# Side-chain changes in a nanobody modelled against a DUF4258 protein

The target was a DUF4258 domain-containing protein from Sphingobacteriaceae.

Target sequence: MDFIFSNHALQQINLRNISSKTVERIMENTDQILKQENKLIYQSLIRGDDKDYLIRIFVNHLVDPAVIITAYKTSKINKYL

Starting nanobody (both chains are numbered sequentially): QVQLVETGGGLVQPGGSLKLSCAASGSISSFGTVGWYRQAPGKQRELVATMFRTGATTSEDSVKGRFTISRDNAKNTVYLQMNSLKPEDTAVYYCNAGEGGPSGTQYWGQGTQVTVSS

Modelled complex:
Amino acid sequence: MDFIFSNHALQQINLRNISSKTVERIMENTDQILKQENKLIYQSLIRGDDKDYLIRIFVNHLVDPAVIITAYKTSKINKYL
Amino acid sequence: QVQLVETGGGLVQPGGSLKLSCAASGSISSFGTVGWYRQAPGKQRELVATMFRTGATTSEDSVKGRFTISRDNAKNTVYLQMNSLKPEDTAVYYCNAGEGGPSGTQYWGQGTQVTVSS
Repeated sequence: MDFIFSNHALQQINLRNISSKTVERIMENTDQILKQENKLIYQSLIRGDDKDYLIRIFVNHLVDPAVIITAYKTSKINKYL
Repeated sequence: QVQLVETGGGLVQPGGSLKLSCAASGSISSFGTVGWYRQAPGKQRELVATMFRTGATTSEDSVKGRFTISRDNAKNTVYLQMNSLKPEDTAVYYCNAGEGGPSGTQYWGQGTQVTVSS
């Protein structure tokens, strides 16, 4: 699937200290894809300096190329599995 | 495309052990996640344990220290070792596996009943 970042997504990952390179790697080879309403959520476990995080990437897949809407990371891993 | 079939459920006394198996009809070595969920009567399905592609695992707090997820890629099988079983562990246990990559497909088994009762 080809994808692009929205301007909103670029701002959000910068504020949350998630590199666009990390998001691109997850989009290419993710741990899990969930479907929620009209969106896909690509998510992967990433080892951080102090603990593990789940990075969750929200994608509008109803357009071509698909658009990355936003992403965030959370330590509450089990909540989103 | 891939079928998952759970086995190993049954009736067991409190404090007992069971080992669940989840046989896949195809290779699971490239899956991003494999995992076990459970659903008790009248409750929502809940996570039990997940294994990520890296081998890292996570589990629900109530089963930590008692349940262990593992996999054998040569046999295309996922396991759940359940020790120190309690009545609240009574549920139908489901195997789940997900392909990584942009079109990822998730697969679910049909479930196996585990009943913990004296």

All structures and outcomes below were computed with a structural model and, though plausible, have not been verified by experiment.

## CDR3 and CDR2 along the target's strands

The first variant combined T105G and Q106L in CDR3, and the modelled interface was essentially unchanged. Binder T105 had made no consistent contact, and glycine only grazed target I33. Leucine at 106 brushed target Q32 and I33 as the glutamine had, and also reached L34. Both positions appeared peripheral, and the starting sequence remained the working design.

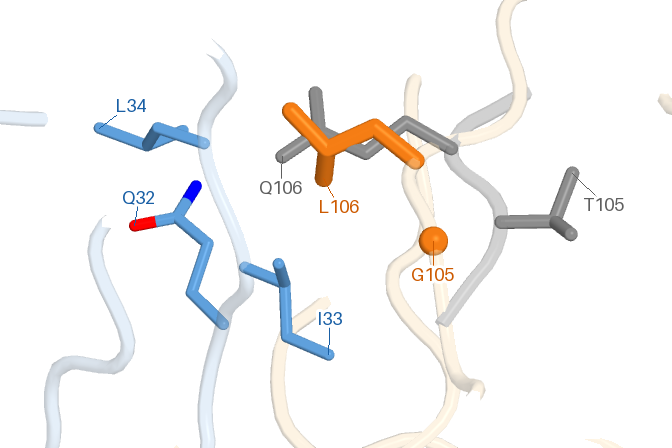
Q106L and T105G are shown near target Q32, I33 and L34, with old side chains in gray, new ones in orange and target residues in blue. Only one of the repeated predictions is pictured each time, with dashes for its possible hydrogen bonds; a bond that most other predictions lack is treated as absent in the text.

With A56L in CDR2 and G101T in CDR3, the modelled interface improved greatly. Binder A56 had only skimmed target L45 and R47, whereas leucine packed against L45, I46, R47 and D52. The longer side chain plausibly covered nonpolar surface that alanine could not reach, including the carbon stem of the arginine. At 101, glycine's faint contacts with target E28, N29, T30 and I33 narrowed to a light touch of threonine on I33.

Elsewhere, binder T33 gained packing on target Q32, and binder R53 gained packing on target T30 and a backbone hydrogen bond to D31. Binder L47 and T50 stopped packing on target L81. The new contacts pointed to the leucine, but this variant could not separate the two changes. Both entered the working design.

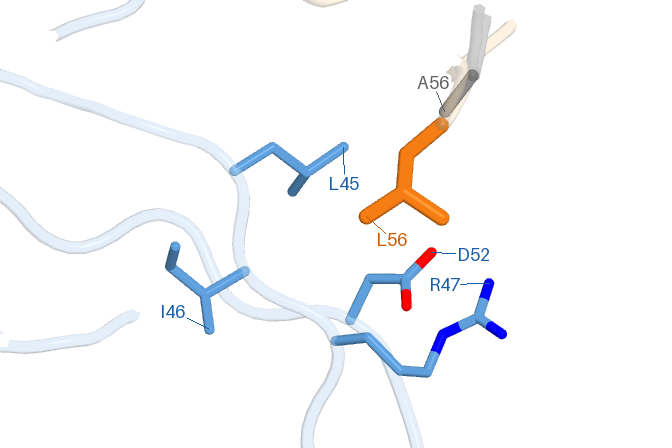
A56L is shown with target L45, I46, R47 and D52.

P102V, also in CDR3, came out ahead in the prediction and was carried forward. The proline had rested on target I33, while valine packed on target L40 instead. A branched aliphatic side chain suits a leucine partner, and removing the proline ring may also have let the loop settle differently.

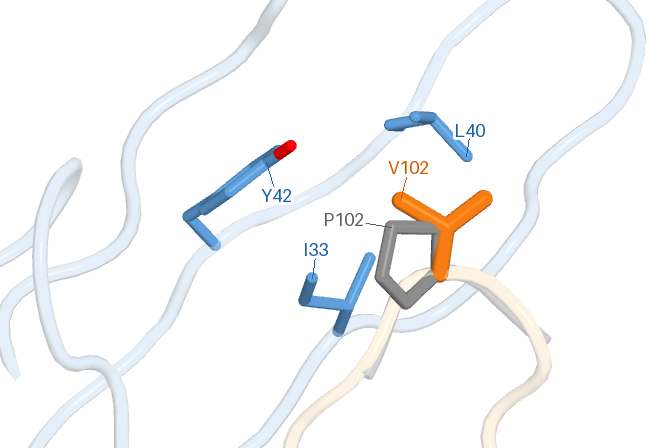
P102V is shown with target I33, L40 and Y42.

Next door, T101V was predicted to weaken binding sharply, and the model no longer placed the nanobody with confidence. Binder T101 had only grazed target I33, so its contacts did not explain the result. Valine is close to threonine in shape but has a methyl in place of the hydroxyl, which suggested a role for that polar group within the loop or toward solvent. Threonine was retained.

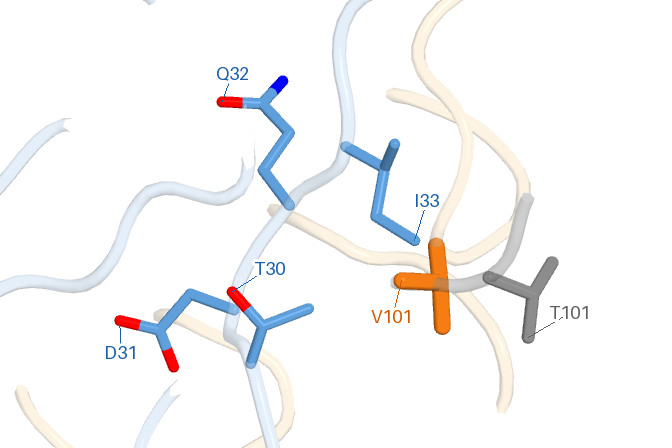
T101V is shown with target T30, D31, Q32 and I33.

## CDR2 at target I77 and N78, and the CDR3 loop

A variant carrying T58I and S59L in CDR2 and T101D in CDR3 came out far behind in the prediction, with no reliable docked arrangement. In the working design, binder T58 packed on target I77 and hydrogen-bonded to N78, and binder S59 made a backbone hydrogen bond to N78. Isoleucine has no hydroxyl to offer an asparagine, leucine added bulk beside those bonds, and aspartate brought a charge near the nonpolar target I33. Any of these could have been responsible, and none was kept.

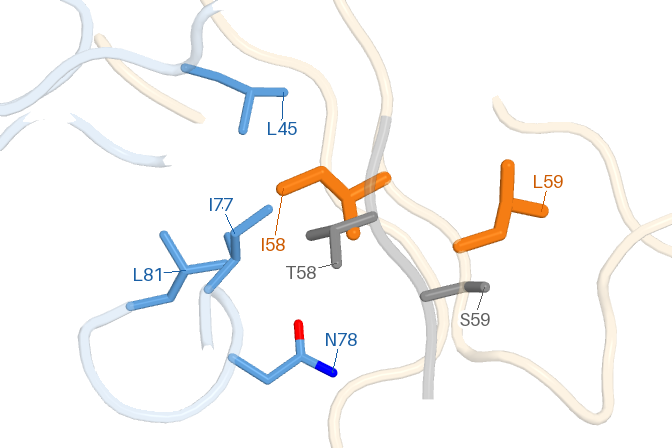
T58I and S59L are shown with target L45, I77, N78 and L81.

The modelled interface improved when T54S in CDR2 was combined with G100P and V102I in CDR3. Serine at 54 touched target L45 as lightly as threonine had. Binder G100 had skimmed target T30 through I33, whereas proline packed on T30, and its ring may have stiffened the loop. Isoleucine at 102 kept valine's contact with target L40 and also reached I33, spanning both aliphatic side chains. Binder R53 lost its packing on target T30. The gain could not be assigned to one change, and all three joined the working design.

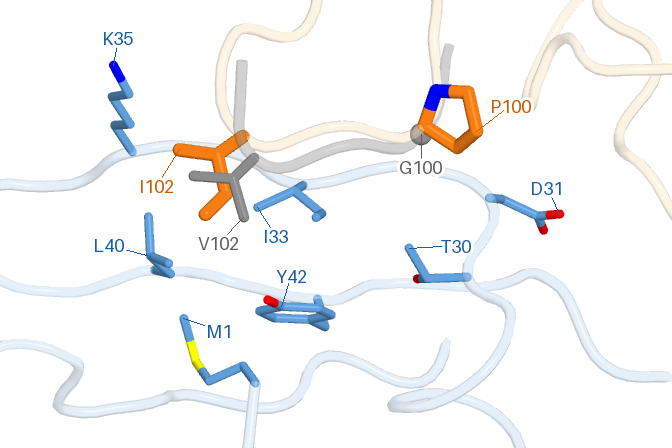
V102I and G100P are shown with target residues including T30, D31, I33, L40 and Y42.

Enlarging two CDR2 residues through T50L and F52W left the prediction about level. Leucine at 50 turned a marginal contact with target L81 into packing. Binder F52 had packed on target D31, L45 and L81, and tryptophan extended this to target Q32, L54 and I77. However, binder L47 lost its packing on target N78, and binder T58 and S59 lost their hydrogen bonds to it. The added bulk seemed to trade polar anchoring for nonpolar contact, and the working design stayed as it was.

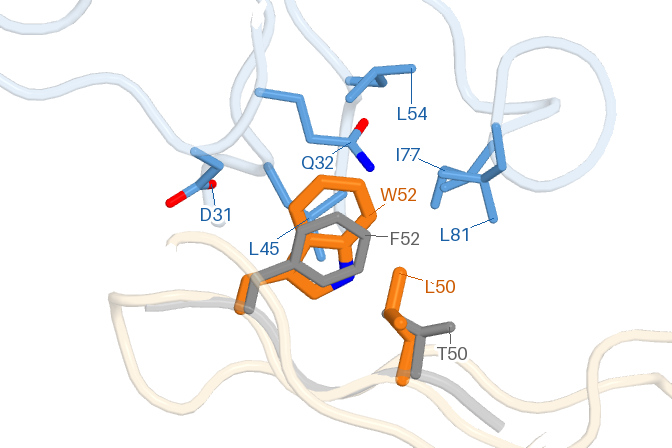
F52W and T50L are shown with target D31, Q32, L45, L54, I77 and L81.

In CDR3, P100H came out behind in the prediction and was dropped. Proline's packing on target T30 gave way to glancing histidine contacts with T30, D31 and I33. The larger, more polar side chain apparently found no snug site, and the backbone restraint of proline was lost as well.

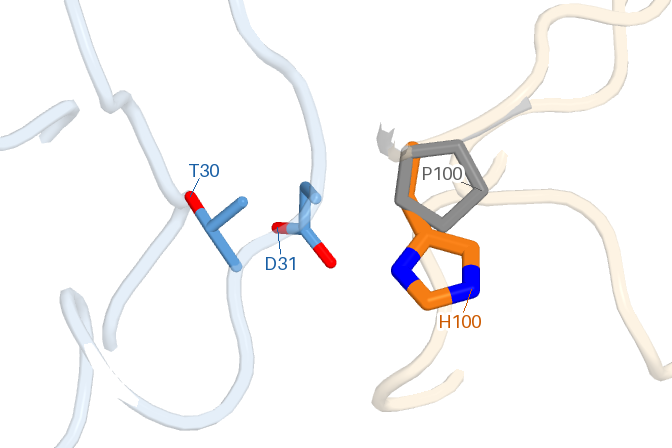
P100H is shown with target T30 and D31.

## The aliphatic contacts and the neighbouring CDR1

Two exchanges between isomers, L56I in CDR2 and I102L in CDR3, were together predicted to weaken binding greatly. Isoleucine at 56 packed on the same target residues as leucine: L45, I46, R47 and D52. Leucine at 102 held on to target L40 but lost I33. That loss was the visible difference, although an altered fit at 56 could have mattered as much or more. Neither change was adopted.

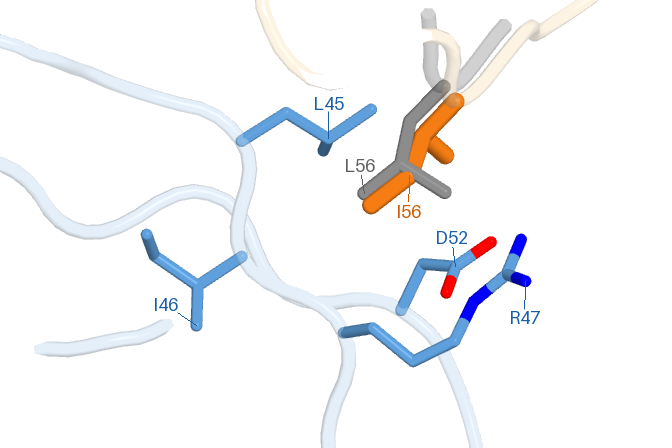
L56I is shown with target L45, I46, R47 and D52.

With T33R in CDR1 and P100M and I102V in CDR3, the modelled interface deteriorated severely, and no dependable binding position emerged. The replaced residues had all packed on the target: binder T33 on Q32, P100 on T30, and I102 on I33 and L40. Valine had served at 102 in an earlier working design, so the long, charged arginine and the loss of proline were the likelier causes. The variant was discarded.

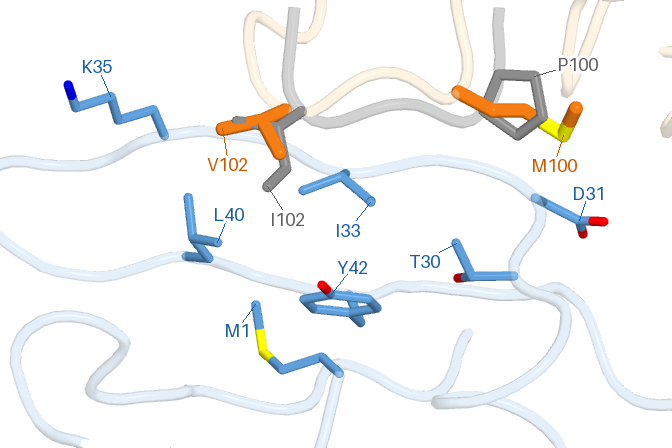
I102V and P100M are shown with target residues including T30, D31, I33 and L40.

T101V was tried again, now flanked by binder P100 and I102, and came out far behind in the prediction. This time the nanobody could be placed, and valine grazed target I33 just as threonine did. The contacts again offered no explanation, but the penalty in two backgrounds supported a preference for threonine's hydroxyl over a methyl. T101 stayed.

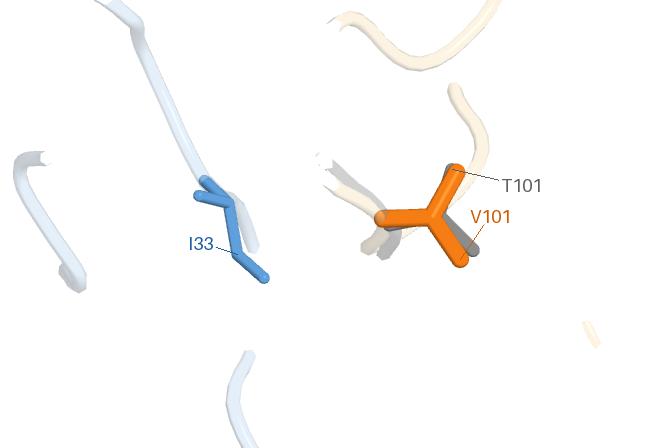
T101V is shown with target I33.

The CDR1 change G32H was predicted to weaken binding heavily and left the placement of the nanobody uncertain. Binder G32 had only a slight contact with target D31. There may have been no room for a ring there, or the loop may have needed backbone angles that glycine adopts most easily. Glycine was kept.

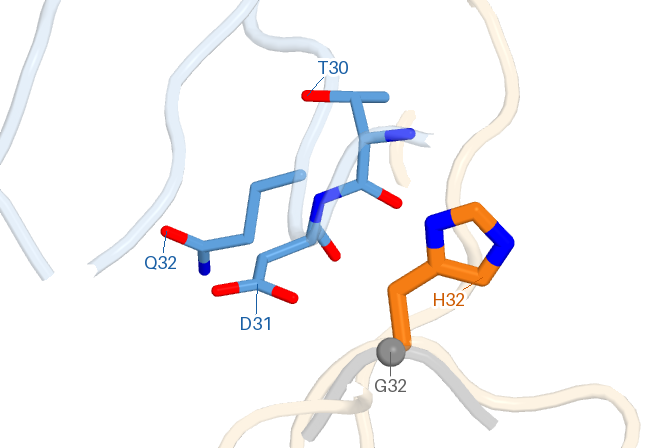
G32H is shown with target T30, D31 and Q32.

Pairing T50S with L56I in CDR2 made the modelled interface deteriorate markedly. Serine at 50 gave up threonine's faint contact with target L81, while isoleucine at 56 again packed on target L45, I46, R47 and D52. So small a loss at 50 seemed unlikely to account for the outcome, which cast suspicion on L56I, the change shared with the earlier isomer variant. Neither change was carried forward.

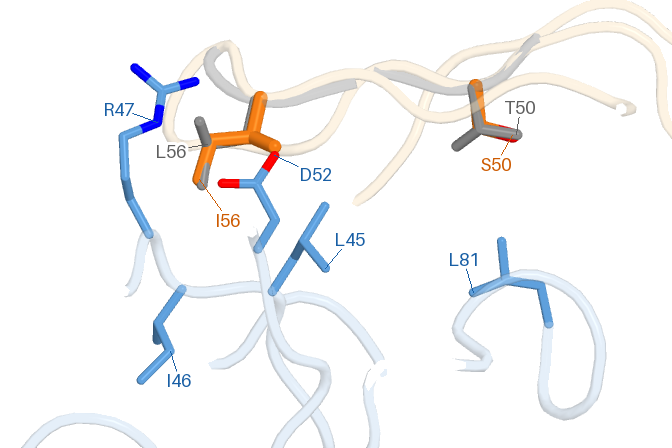
L56I and T50S are shown with target L45, I46, R47, D52 and L81.

## Around target D31, L40 and L45

R53S in CDR2 together with I102Y in CDR3 came out behind in the prediction. Binder R53 had hydrogen-bonded to target N29 and had met D31 through packing and a backbone hydrogen bond. Serine made a hydrogen bond to D31 but no longer reached N29, and it removed a positive charge beside the aspartate. Tyrosine at 102 kept target L40 and reached K35 and H61, but left I33. Either change could have caused the decline, and both were set aside.

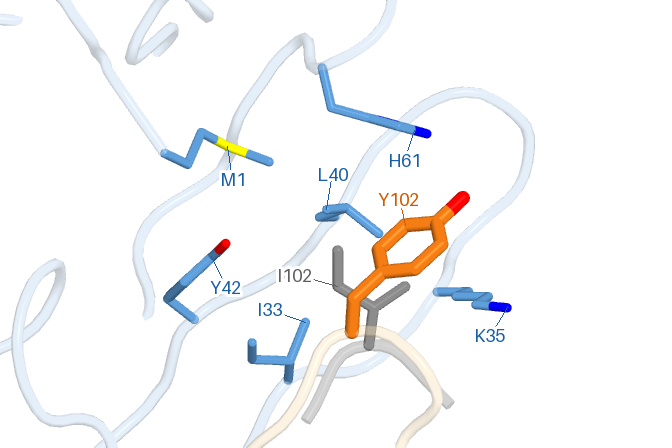
I102Y is shown with target residues including I33, K35, L40, Y42 and H61.

After the CDR2 change L56P, the modelled interface deteriorated substantially. Proline packed only on target L45, abandoning I46, R47 and D52. Binder F52 gained target I77, but binder T58 lost it, binder R53 lost its backbone hydrogen bond to target D31, and binder P100 came off target T30. The short, rigid residue probably both uncovered the patch and shifted the loop. Leucine was retained.

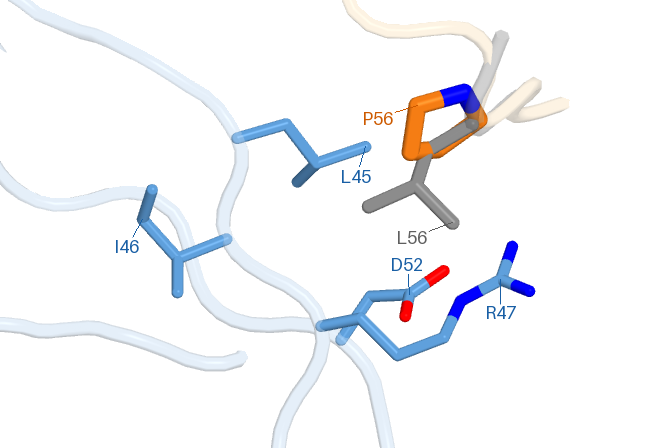
L56P is shown with target L45, I46, R47 and D52.

A variant with F52N and R53Y in CDR2 was predicted to weaken binding drastically, and it could not be docked with confidence. Asparagine removed the aromatic ring that had packed on target D31, L45 and L81, leaving a small polar group against a largely nonpolar surface. Tyrosine replaced the flexible, charged arginine that had engaged target N29 and D31. Their separate effects were unknown, and the working design was unchanged.

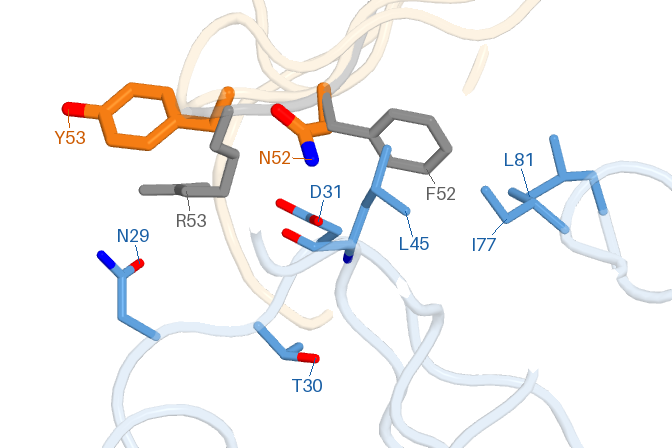
F52N and R53Y, laid onto the working design's pose, are shown with target N29, T30, D31, L45, I77 and L81.

L56I on its own came out far behind in the prediction and was not adopted. Isoleucine still packed on target L45, I46, R47 and D52, so the contact partners did not explain the loss. It branches closer to the backbone than leucine, which may have strained CDR2 or worsened the fit. This change alone could thus have accounted for both earlier variants that contained it, leaving the effects of I102L and T50S unresolved.

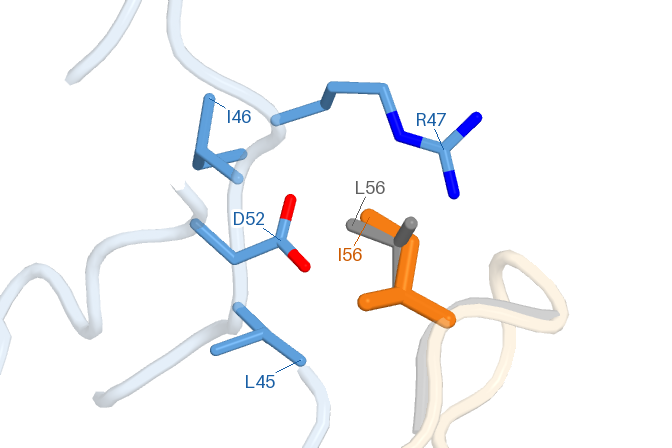
L56I is shown with target L45, I46, R47 and D52.

## What the predictions favored

The best design carried T54S, A56L, G100P, G101T and P102I. It came out far ahead of the starting nanobody in the prediction, and its interface was modelled with confidence.

Final sequence: QVQLVETGGGLVQPGGSLKLSCAASGSISSFGTVGWYRQAPGKQRELVATMFRSGLTTSEDSVKGRFTISRDNAKNTVYLQMNSLKPEDTAVYYCNAGEPTISGTQYWGQGTQVTVSS

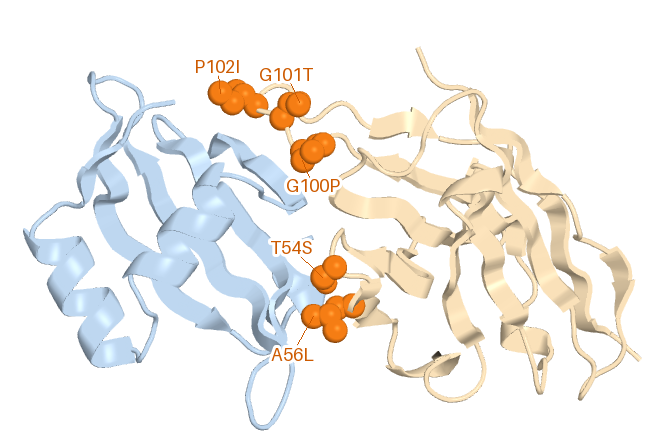
The final complex is shown with the target in pale blue, the binder in pale orange and the side chains that differ from the start as orange spheres.

In CDR2, the predictions favored leucine at binder position 56, lying across target L45, I46, R47 and D52. Isoleucine and proline were both strongly disfavored, so shape appeared to count as well as hydrophobicity. The model also favored keeping an aromatic ring at binder 52 against target D31, L45 and L81, and arginine at 53 beside target N29 and D31. Binder T58 and S59 supplied hydrogen bonds to target N78, supported by packing from framework L47. Extra bulk at 50 and 52 displaced those contacts for no net gain.

In CDR3, the predictions favored proline at 100 on target T30, threonine rather than valine at 101, and a branched aliphatic residue at 102, with isoleucine reaching both target I33 and L40. The changes at 105 and 106 made little difference. In CDR1, the favored residues were small: glycine at 32 and threonine at 33, the latter against target Q32. The predictions argued most clearly against histidine at binder 32 or 100, and against treating the exchanges at 56 and 101 as harmless because the residues look alike.